User: I have a 76-residue minibinder designed against ZnuC, the ATP-binding protein of a high-affinity zinc uptake system in Actinomycetes.

Target: MSIALRARNLSVTYGPVQALDGVDIDVHYGRIHALIGTNGSGKSTLFKTLMGQLEPNSGRVDLTDHSPGSVAYVPQTEAVDWNFPIRVKDVVACGRRAGRWGRWWGGLGSKDTAIVEEALERTGLTPYRNRQIGRLSGGQKKRTFVARGLAQQTRVLLLDEPFAGVDATSQRHMTDLLRSISAEGTAVLVSTHDLARLSELADEVTLLNRSVIAHGSVDDVLQPDKLLAAFGDGAA

Starting design: MSDERFRRRLFLILLLIRFNPYSPGQVIRIFEQFLEHTDDLTPEQREIVEQFIRDEKEYAEENGLDLDSWPWYRRQ

Folding the sequences together gives this model.
């Protein structure tokens, strides 16, 4: 209902390759929006553009809440140096500094500590709080960044392939976690190439292959003609 | 501060900056506050942080970005 993030007419070119072509997307508070498409469909380019890391050739992104820390990004596994010697609790606690100015390097207060502990508990990471991030399972690695977003108390949560490379139990845990987060009013945009999970995960879907091929409910988007248009010849 | 502790803190700052949308001015203020509230940096460590600040100012200037607004988009 309420729009948290709006993109209009986003186009992005990488040298000779047009990665996005006139993309429109709305992400609503309290809903899960799934972004689906193959590798090379522009999903990661879209996230980079929404994060302000990539300036589009045309189009714009608007946020309803511009405050620092209002948006959190859960990256693909390869975007993070998991061999760096840092503990789970340190990564999660860093979320408390996302919108806090003037208290960056002082100790965290009791409220901050309580928020971090709750984030660890909700993500199932309390037993692993002192573990080095590189020693986590794939699912635990993903949930560490969700916990950081929870500690940040973010209004918008962007997740890039959070189901990839994790076991079925961790996938179910992530689905339940994201539903809980959206039920509290957070706007969630999540990319995946796994169509089997969409019905239990998503409130609405955008099917991407450089442009928006289809948008709507899961049933509307997963029709054979729309899937063929997106996956048939659009590889690479 | 020790090299290990400095690298750990810098890692967390860079992680925060990379996975949150910040304006160039906000990135600069994050590093300035690190300098202001950390009194045990070596001259070499301080210079590394100051270089991040200079790089961000240069990036904003070269791209005509407003340091205090959202840096994402020029108006259409």
């Amino acid at each position: 209902m309420s729009i948290a993030l709006r993109a209009r007419n986003l186009s992005v070119t990488y040298g000779p390759v047009q990665a996005l072509d006139g993309v429109d997307i709305d992400v609503h508070y309290g809903r899960i929006h799934a972004l689906i498409g193959t590798n090379g469909s522009g999903k990661s380019t879209l996230f980079k553009t929404l994060m302000g890391q990539l300036e589009p050739n045309s189009g714009r992104v608007d946020l309803t809440d511009h405050s620092p820390g209002s948006v959190a990004y859960v990256p693909q596994t390869e975007a993070v140096d998991w061999n760096f010697p840092i503990r789970v609790k340190d990564v999660v606690a860093c979320g408390r500094r996302a919108g806090r100015w003037g208290r960056w390097w002082g100790g965290l207060g009791s409220k901050d500590t309580a928020i971090v502990e709750e984030a660890l508990e909700r993500t199932g990471l309390t037993p692993y709080r002192n573990r080095q991030i590189g020693r986590l399972s794939g699912g635990q690695k993903k949930r560490t960044f969700v916990a950081r977003g929870l500690a940040q108390q973010t209004r918008v949560l962007l997740l890039d392939e959070p189901f990839a490379g994790v076991d079925a139990t961790s996938q179910r845990h992530m689905t339940d976690l994201l539903r809980s987060i959206s039920a509290e009013g957070t706007a969630v945009l999540v990319s995946t190439h796994d169509l089997a999970r969409l019905s239990e995960l998503a409130d609405e879907v955008t099917l991407l292959n450089r442009s928006v091929i289809a948008h709507g409910s899961v049933d509307d988007v997963l029709q054979p003609d729309k899937l063929l248009a997106a996956f048939g010849d659009g590889a690479a | 501060m020790s090299d290990e502790r400095f690298r750990r803190r810098l890692f967390l700052i860079l992680l925060l900056i990379r996975f949150n949308p910040y304006s160039p001015g906000q990135v600069i203020r994050i590093f300035e506050q690190f300098l202001e509230h950390t009194d045990d940096l070596t001259p070499e460590q301080r210079e590394i942080v100051e270089q991040f600040i200079r790089d961000e100012k240069e990036y904003a200037e070269e791209n005509g970005l407003d340091l205090d607004s959202w840096p994402w988009y020029r108006r259409q």

How does the design sit?

Expert: Every structure and binding outcome here is computed, not measured. The binder's first helix lays Phe11, Leu12, Leu15 and Phe19 along a hydrophobic surface that includes the target's Phe84, Ile86, Val91 and Phe145. The following loop and second helix meet the target's Trp101, Trp104 and Trp105, while the tail rests by target Met51 and Gly52.

User: Suppose I claim the binder variant Arg7Leu, Tyr22Ala, Ile30Trp beats the starting design. Do you agree?

Expert: I disagree; it is predicted to bind worse. Ala22 gives up the loop tyrosine's packing on target Pro68, Ala98 and Trp101 and its hydrogen bond to the Ala98 backbone. Leu7 only grazes target Phe84, and Trp30 trades target Trp101 for Ala98 and a bond to the Arg97 backbone. Losing the tyrosine is a plausible cause, though it is not isolated.

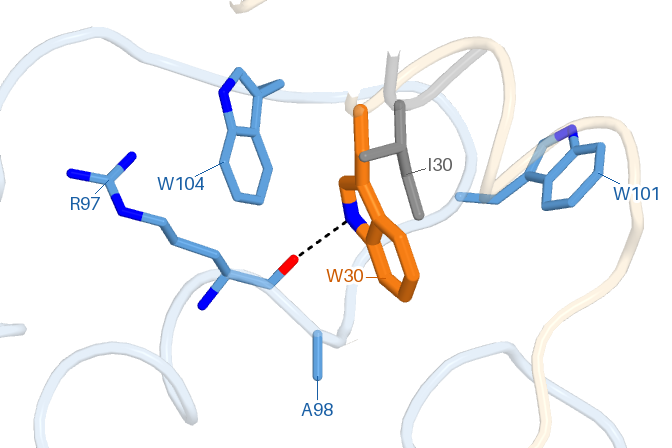
Ile30Trp, with the old side chain gray, the new one orange, and target Arg97, Ala98, Trp101 and Trp104 blue. In every panel, a dashed line is a polar contact in that particular model; a bond that most other predictions lack is treated as absent in the text.

User: How is binding affected by Ser23Arg with Pro71Tyr?

Expert: Negatively, in the prediction. Neither original loop residue has a steady target contact. Arg23 still has none, while Tyr71 gains packing against target Gly52, so the contacts don't explain the decline.

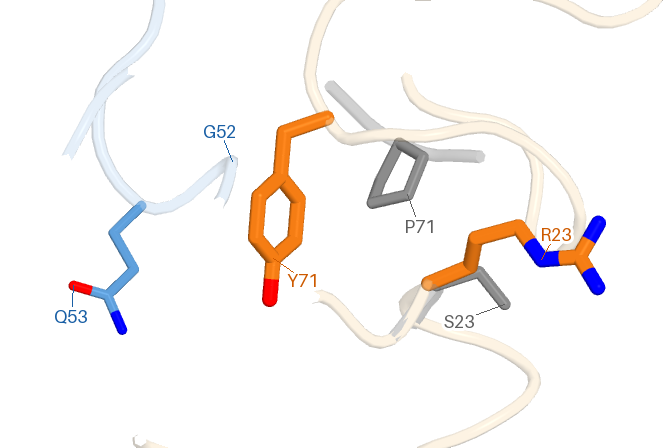
Pro71Tyr and Ser23Arg, with target Gly52 and Gln53.

User: Does Phe19Asp with Trp72Ser improve or worsen binding?

Expert: Neither; predicted binding is about the same. Asp19 keeps the backbone hydrogen bond to target Tyr73, but exchanges the ring's packing on target Pro75, Val80 and Phe145 for a salt bridge to Arg148. Ser72 loses the tryptophan's hold on target Met51 and Gly52. The charge pairing may offset these losses, but neither substitution is kept.

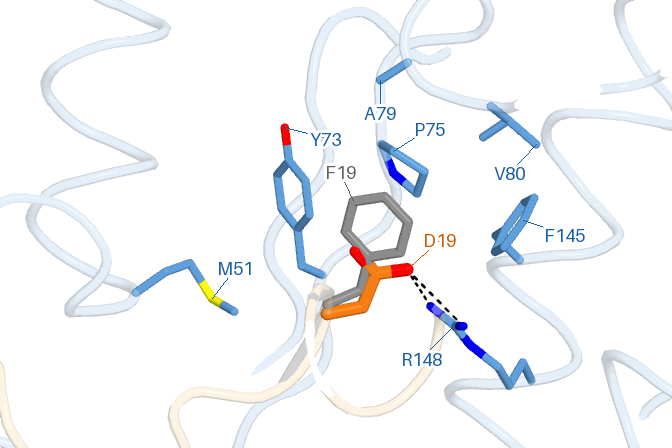
Phe19Asp among target Tyr73, Pro75, Val80, Phe145 and Arg148.

User: Is Phe11Ile, Tyr22Leu, Gln76Asn an improvement or a regression?

Expert: A large predicted regression. No reliable placement emerges, so the new contacts are unknown. The variant removes the rings that meet target Phe84 and Trp101, which probably matters more than changing the binder's barely engaged Gln76.

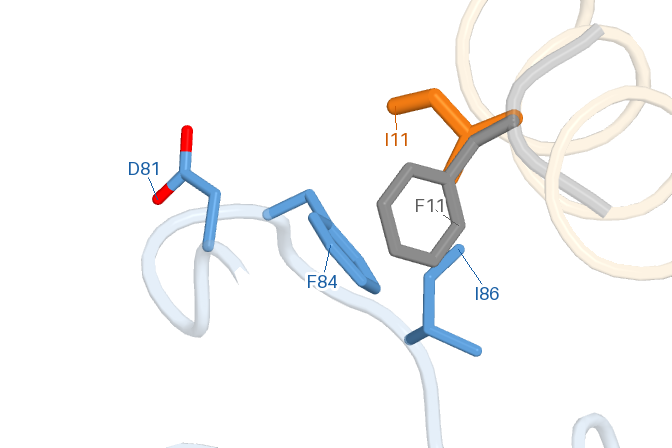
Phe11Ile, with target Asp81, Phe84 and Ile86.

User: Label Gln33Trp, Trp70His, Tyr73Val as a gain, a loss or neutral.

Expert: A large predicted loss, with no dependable bound structure. In the second helix, Gln33 hydrogen-bonds to target Trp104 and the Gly102 backbone, where a bulky ring may fit poorly. The tail changes could also contribute: binder Tyr73 lies against target Val61, although binder Trp70 has no steady contact.

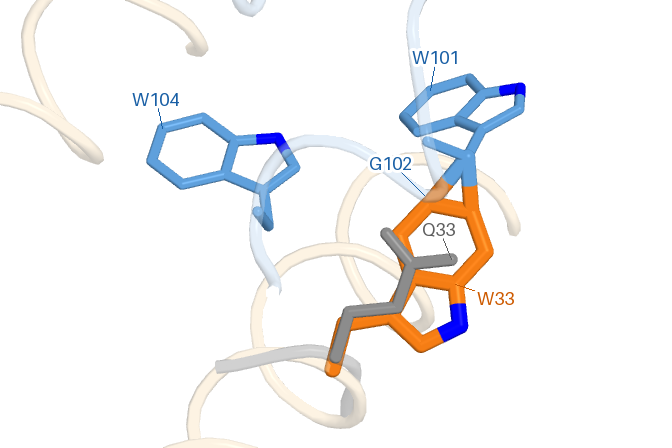
Gln33Trp, with target Trp101, Gly102 and Trp104.

User: Does Phe19Tyr with Ile30Tyr retain, exceed or fall short of the binding of the best design so far?

Expert: It is predicted to fall short. Tyr19 leaves target Val80 and Phe145 and hydrogen-bonds to the Ala79 backbone, which binder Arg18 stops doing. Tyr30 keeps the isoleucine's packing and adds a bond to the target's Ala98 backbone. The new polar contacts may not repay what is lost around position 19.

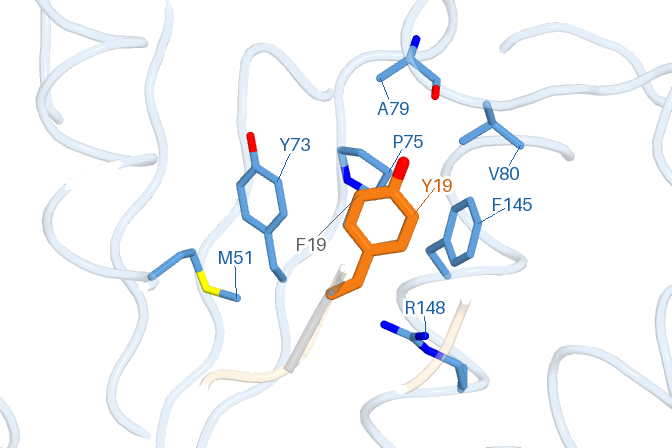
Phe19Tyr among target Tyr73, Ala79, Val80 and Phe145.

User: My claim is that Arg7Lys with Leu15Glu makes a better binder. Agree or disagree?

Expert: Disagree; modelled binding is worse. Leu15 packs against target Val91 and Phe145, whereas Glu15 only skims the surface, and binder Phe19 loses target Val80 and Phe145. Lys7 hardly reaches target Phe84. A carboxylate at 15 probably suits this hydrophobic patch poorly.

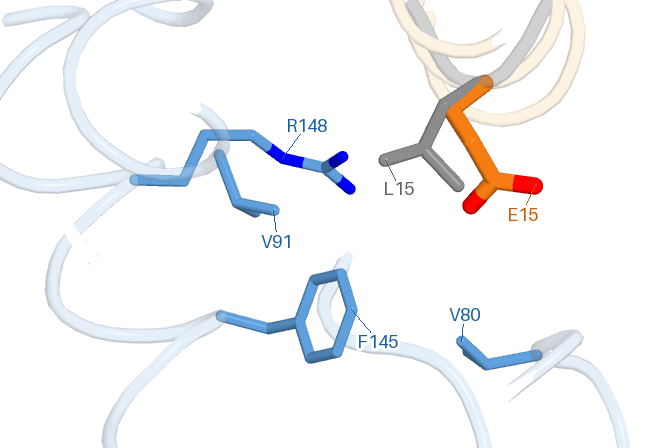
Leu15Glu, with target Val80, Val91, Phe145 and Arg148.

User: How do Arg8Lys, Arg9Glu and Phe11Tyr together affect binding?

Expert: Positively, by prediction, making this the best design so far, and all three carry forward. Tyr11 keeps the ring on target Phe84, adds Ile86 and hydrogen-bonds to the Asp81 backbone. Glu9 swaps packing on target Trp105 for a salt bridge with Arg97. Lys8 keeps target Ile86 but leaves Phe84. Either new polar contact could help, though neither is tested alone.

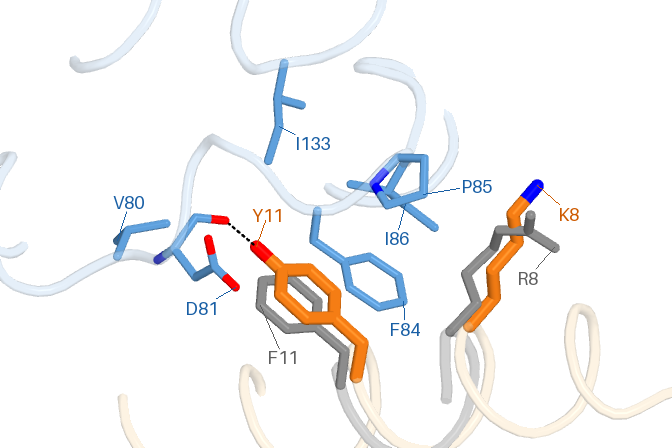
Phe11Tyr and Arg8Lys, with target Asp81, Phe84 and Ile86.

User: From there, do Ser23Arg, Gln33Asp and Trp72Leu improve or worsen binding?

Expert: They worsen predicted binding. Trp72 spreads across target Leu50, Met51, Gly52 and Val61, while Leu72 just brushes Gly52. The shorter Asp33 keeps its bond to target Gly102 but loses packing there and on Trp105. Arg23 gains a bond to the target's His66 backbone, apparently too little to compensate.

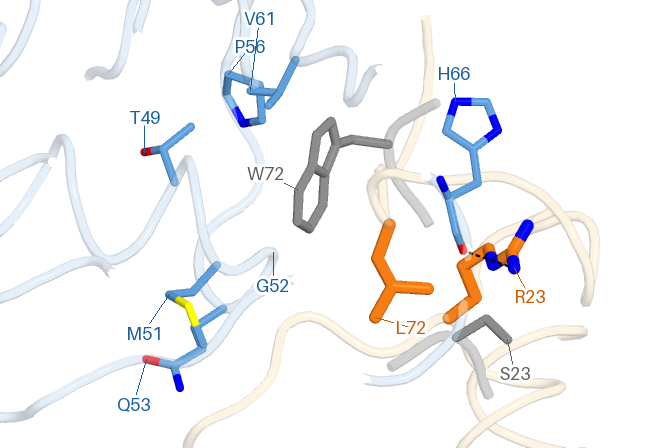
Trp72Leu and Ser23Arg, with target Met51, Gly52, Val61 and His66.

User: Is Lys8Asn, Leu15Pro, Tyr22Phe an improvement or a regression over the best design so far?

Expert: A severe predicted regression, leaving the binder without a trustworthy placement. Proline lacks a backbone NH and may disrupt the first helix where Leu15 meets target Val91 and Phe145. The variant also removes the hydroxyl of Tyr22, which bonds to target Ala98, and shortens the side chain that meets target Ile86.

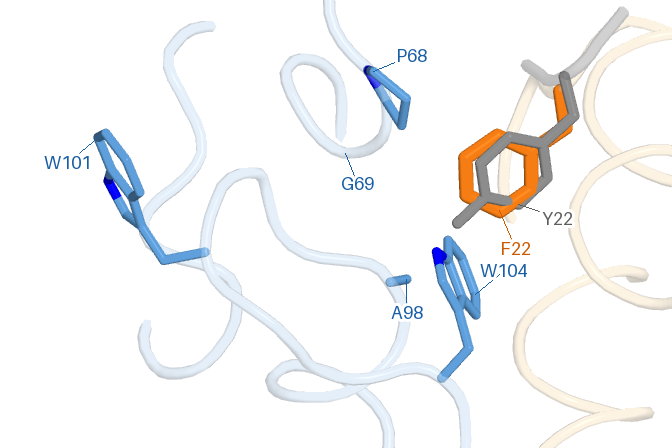
Tyr22Phe, with target Pro68, Ala98 and Trp101.

User: Would you label Lys8Tyr, Leu15Val, Phe34Leu a gain, a loss or neutral?

Expert: A large loss in computed binding. Tyr8 still meets target Ile86, but Val15 scarcely reaches target Phe145, and Leu34 loses the ring's contact with target Trp105. Binder Gln33 and His37 also lose their bonds to target Gly102. Smaller side chains on both helices may loosen the fit.

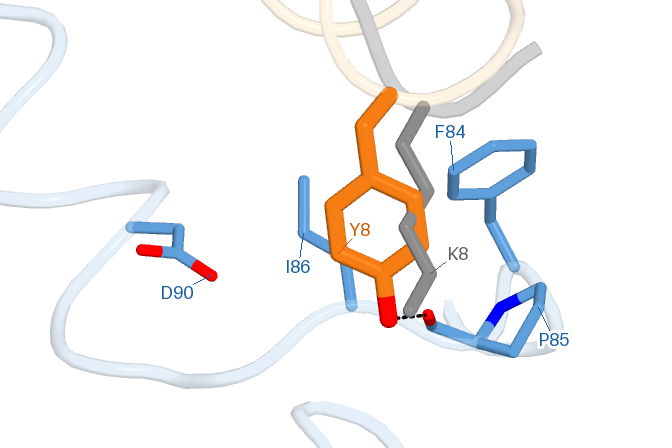
Lys8Tyr, with target Phe84, Ile86 and Asp90.

User: Does Tyr11Val with Arg75His match, exceed or fall short of the best design so far?

Expert: Its predicted binding falls short. Val11 still touches target Phe84 and Ile86 but cannot make the bond to Asp81, and neighbouring binder Leu12 loses target Val91 and Cys94. Tail position 75 has no steady contact either way, so position 11 is the likelier cause.

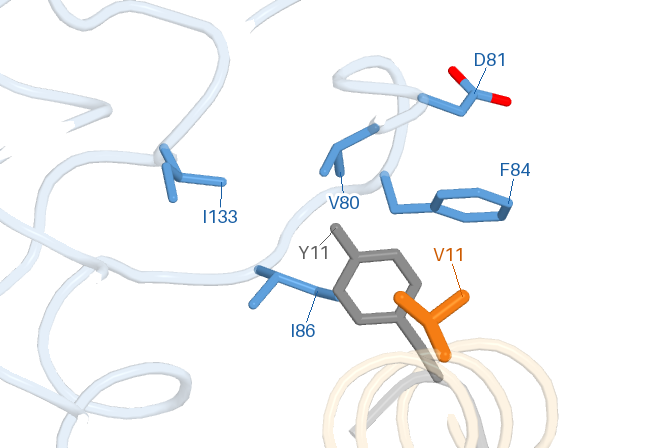
Tyr11Val, with target Asp81, Phe84 and Ile86.

User: Say I claim Phe19Leu with Gln33Glu beats the best design so far. Do you agree?

Expert: I agree; it is predicted to bind better, and both substitutions are kept. Leu19 preserves the backbone bond to target Tyr73 and packs against Pro75, Phe145 and Arg148, giving up Ala79 and Val80. Glu33 retains target Trp101 and the Gly102 bond but leaves Trp105. Leucine may fit more comfortably, but the contacts don't clearly explain the gain.

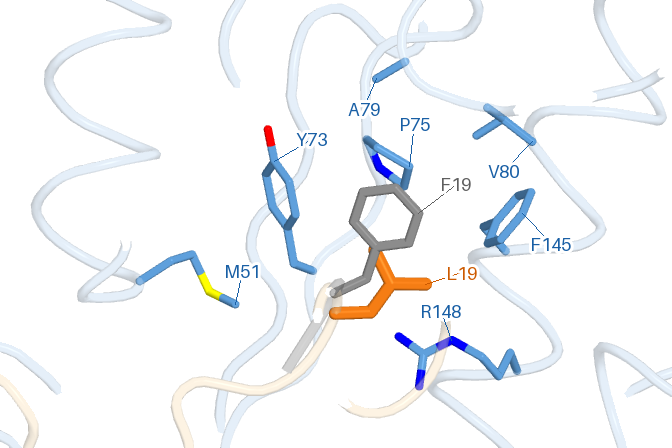
Phe19Leu among target Tyr73, Pro75, Phe145 and Arg148.

User: How is binding affected by Gln26Glu, His37Gly and Thr38Asn?

Expert: It isn't, really, in the prediction, and the variant is not kept. Glu26 lies on target Trp101 as the glutamine does. Gly37 sheds the histidine's packing on target Gly102, Trp104 and Trp105, and Asn38 only grazes Trp105. Binder Ile13 and Leu16 pick up target Trp104, perhaps compensating.

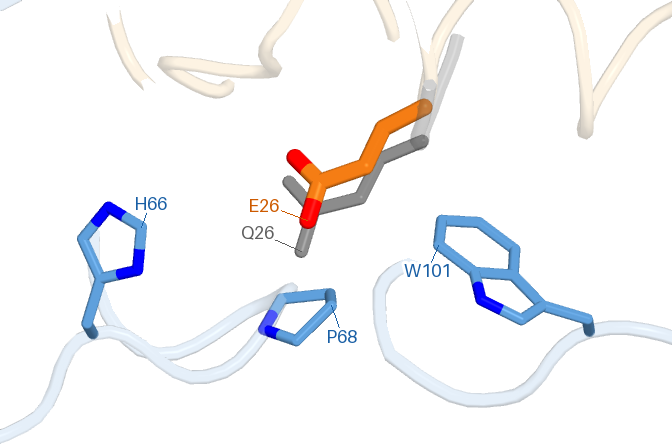
Gln26Glu, with target His66, Pro68 and Trp101.

User: Can you tell me whether Leu19Phe with Pro71Tyr improves or worsens binding?

Expert: It worsens modelled binding. Phe19 regains target Ala79 and Val80, and Tyr71 meets target Val61 where the proline meets Gly52. The contacts offer no clear reason, though the result agrees with the earlier variants carrying Phe19Leu and Pro71Tyr.

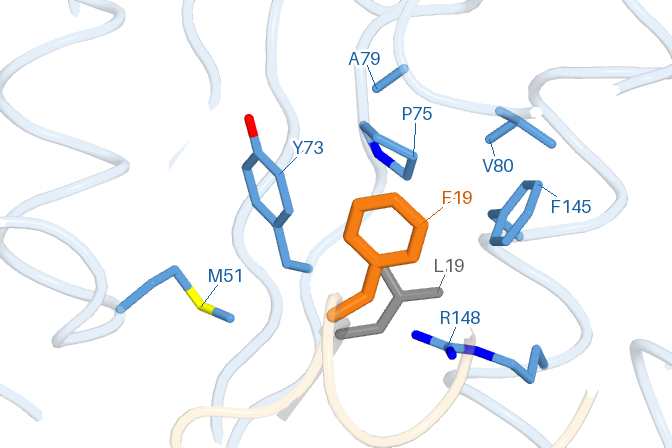
Leu19Phe among target Tyr73, Ala79, Val80 and Phe145.

User: Which design is best overall, and what does this target want?

Expert: The best carries Arg8Lys, Arg9Glu, Phe11Tyr, Phe19Leu and Gln33Glu. It is predicted to bind far better than the start, with a confidently modelled interface.

Final design: MSDERFRKELYLILLLIRLNPYSPGQVIRIFEEFLEHTDDLTPEQREIVEQFIRDEKEYAEENGLDLDSWPWYRRQ

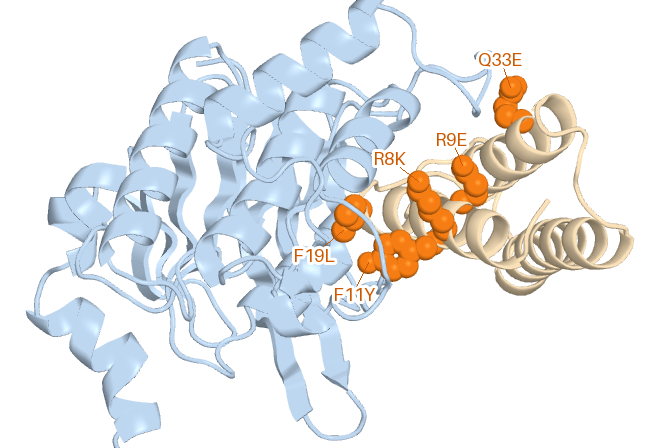
The final complex, with the target pale blue, the binder pale orange, and side chains that differ from the start as orange spheres.

Because substitutions come in groups, each preference is an inference. Along the binder's first helix, the predictions favor Lys8 near target Asp90, Tyr11 to reach both target Phe84 and the Asp81 backbone, and leucines at 15 and 19 against target Phe145. Glu9 belongs to an improved variant, though its salt bridge is absent from the final structure. Around target Trp101, they favor binder Tyr22 and Glu33, which combine packing with hydrogen bonds to the target's backbone.

They disfavor a charged, shorter or helix-breaking residue at binder position 15, losing the ring at 11 or 22, larger aromatics at 30 or 33, and tyrosine at 71.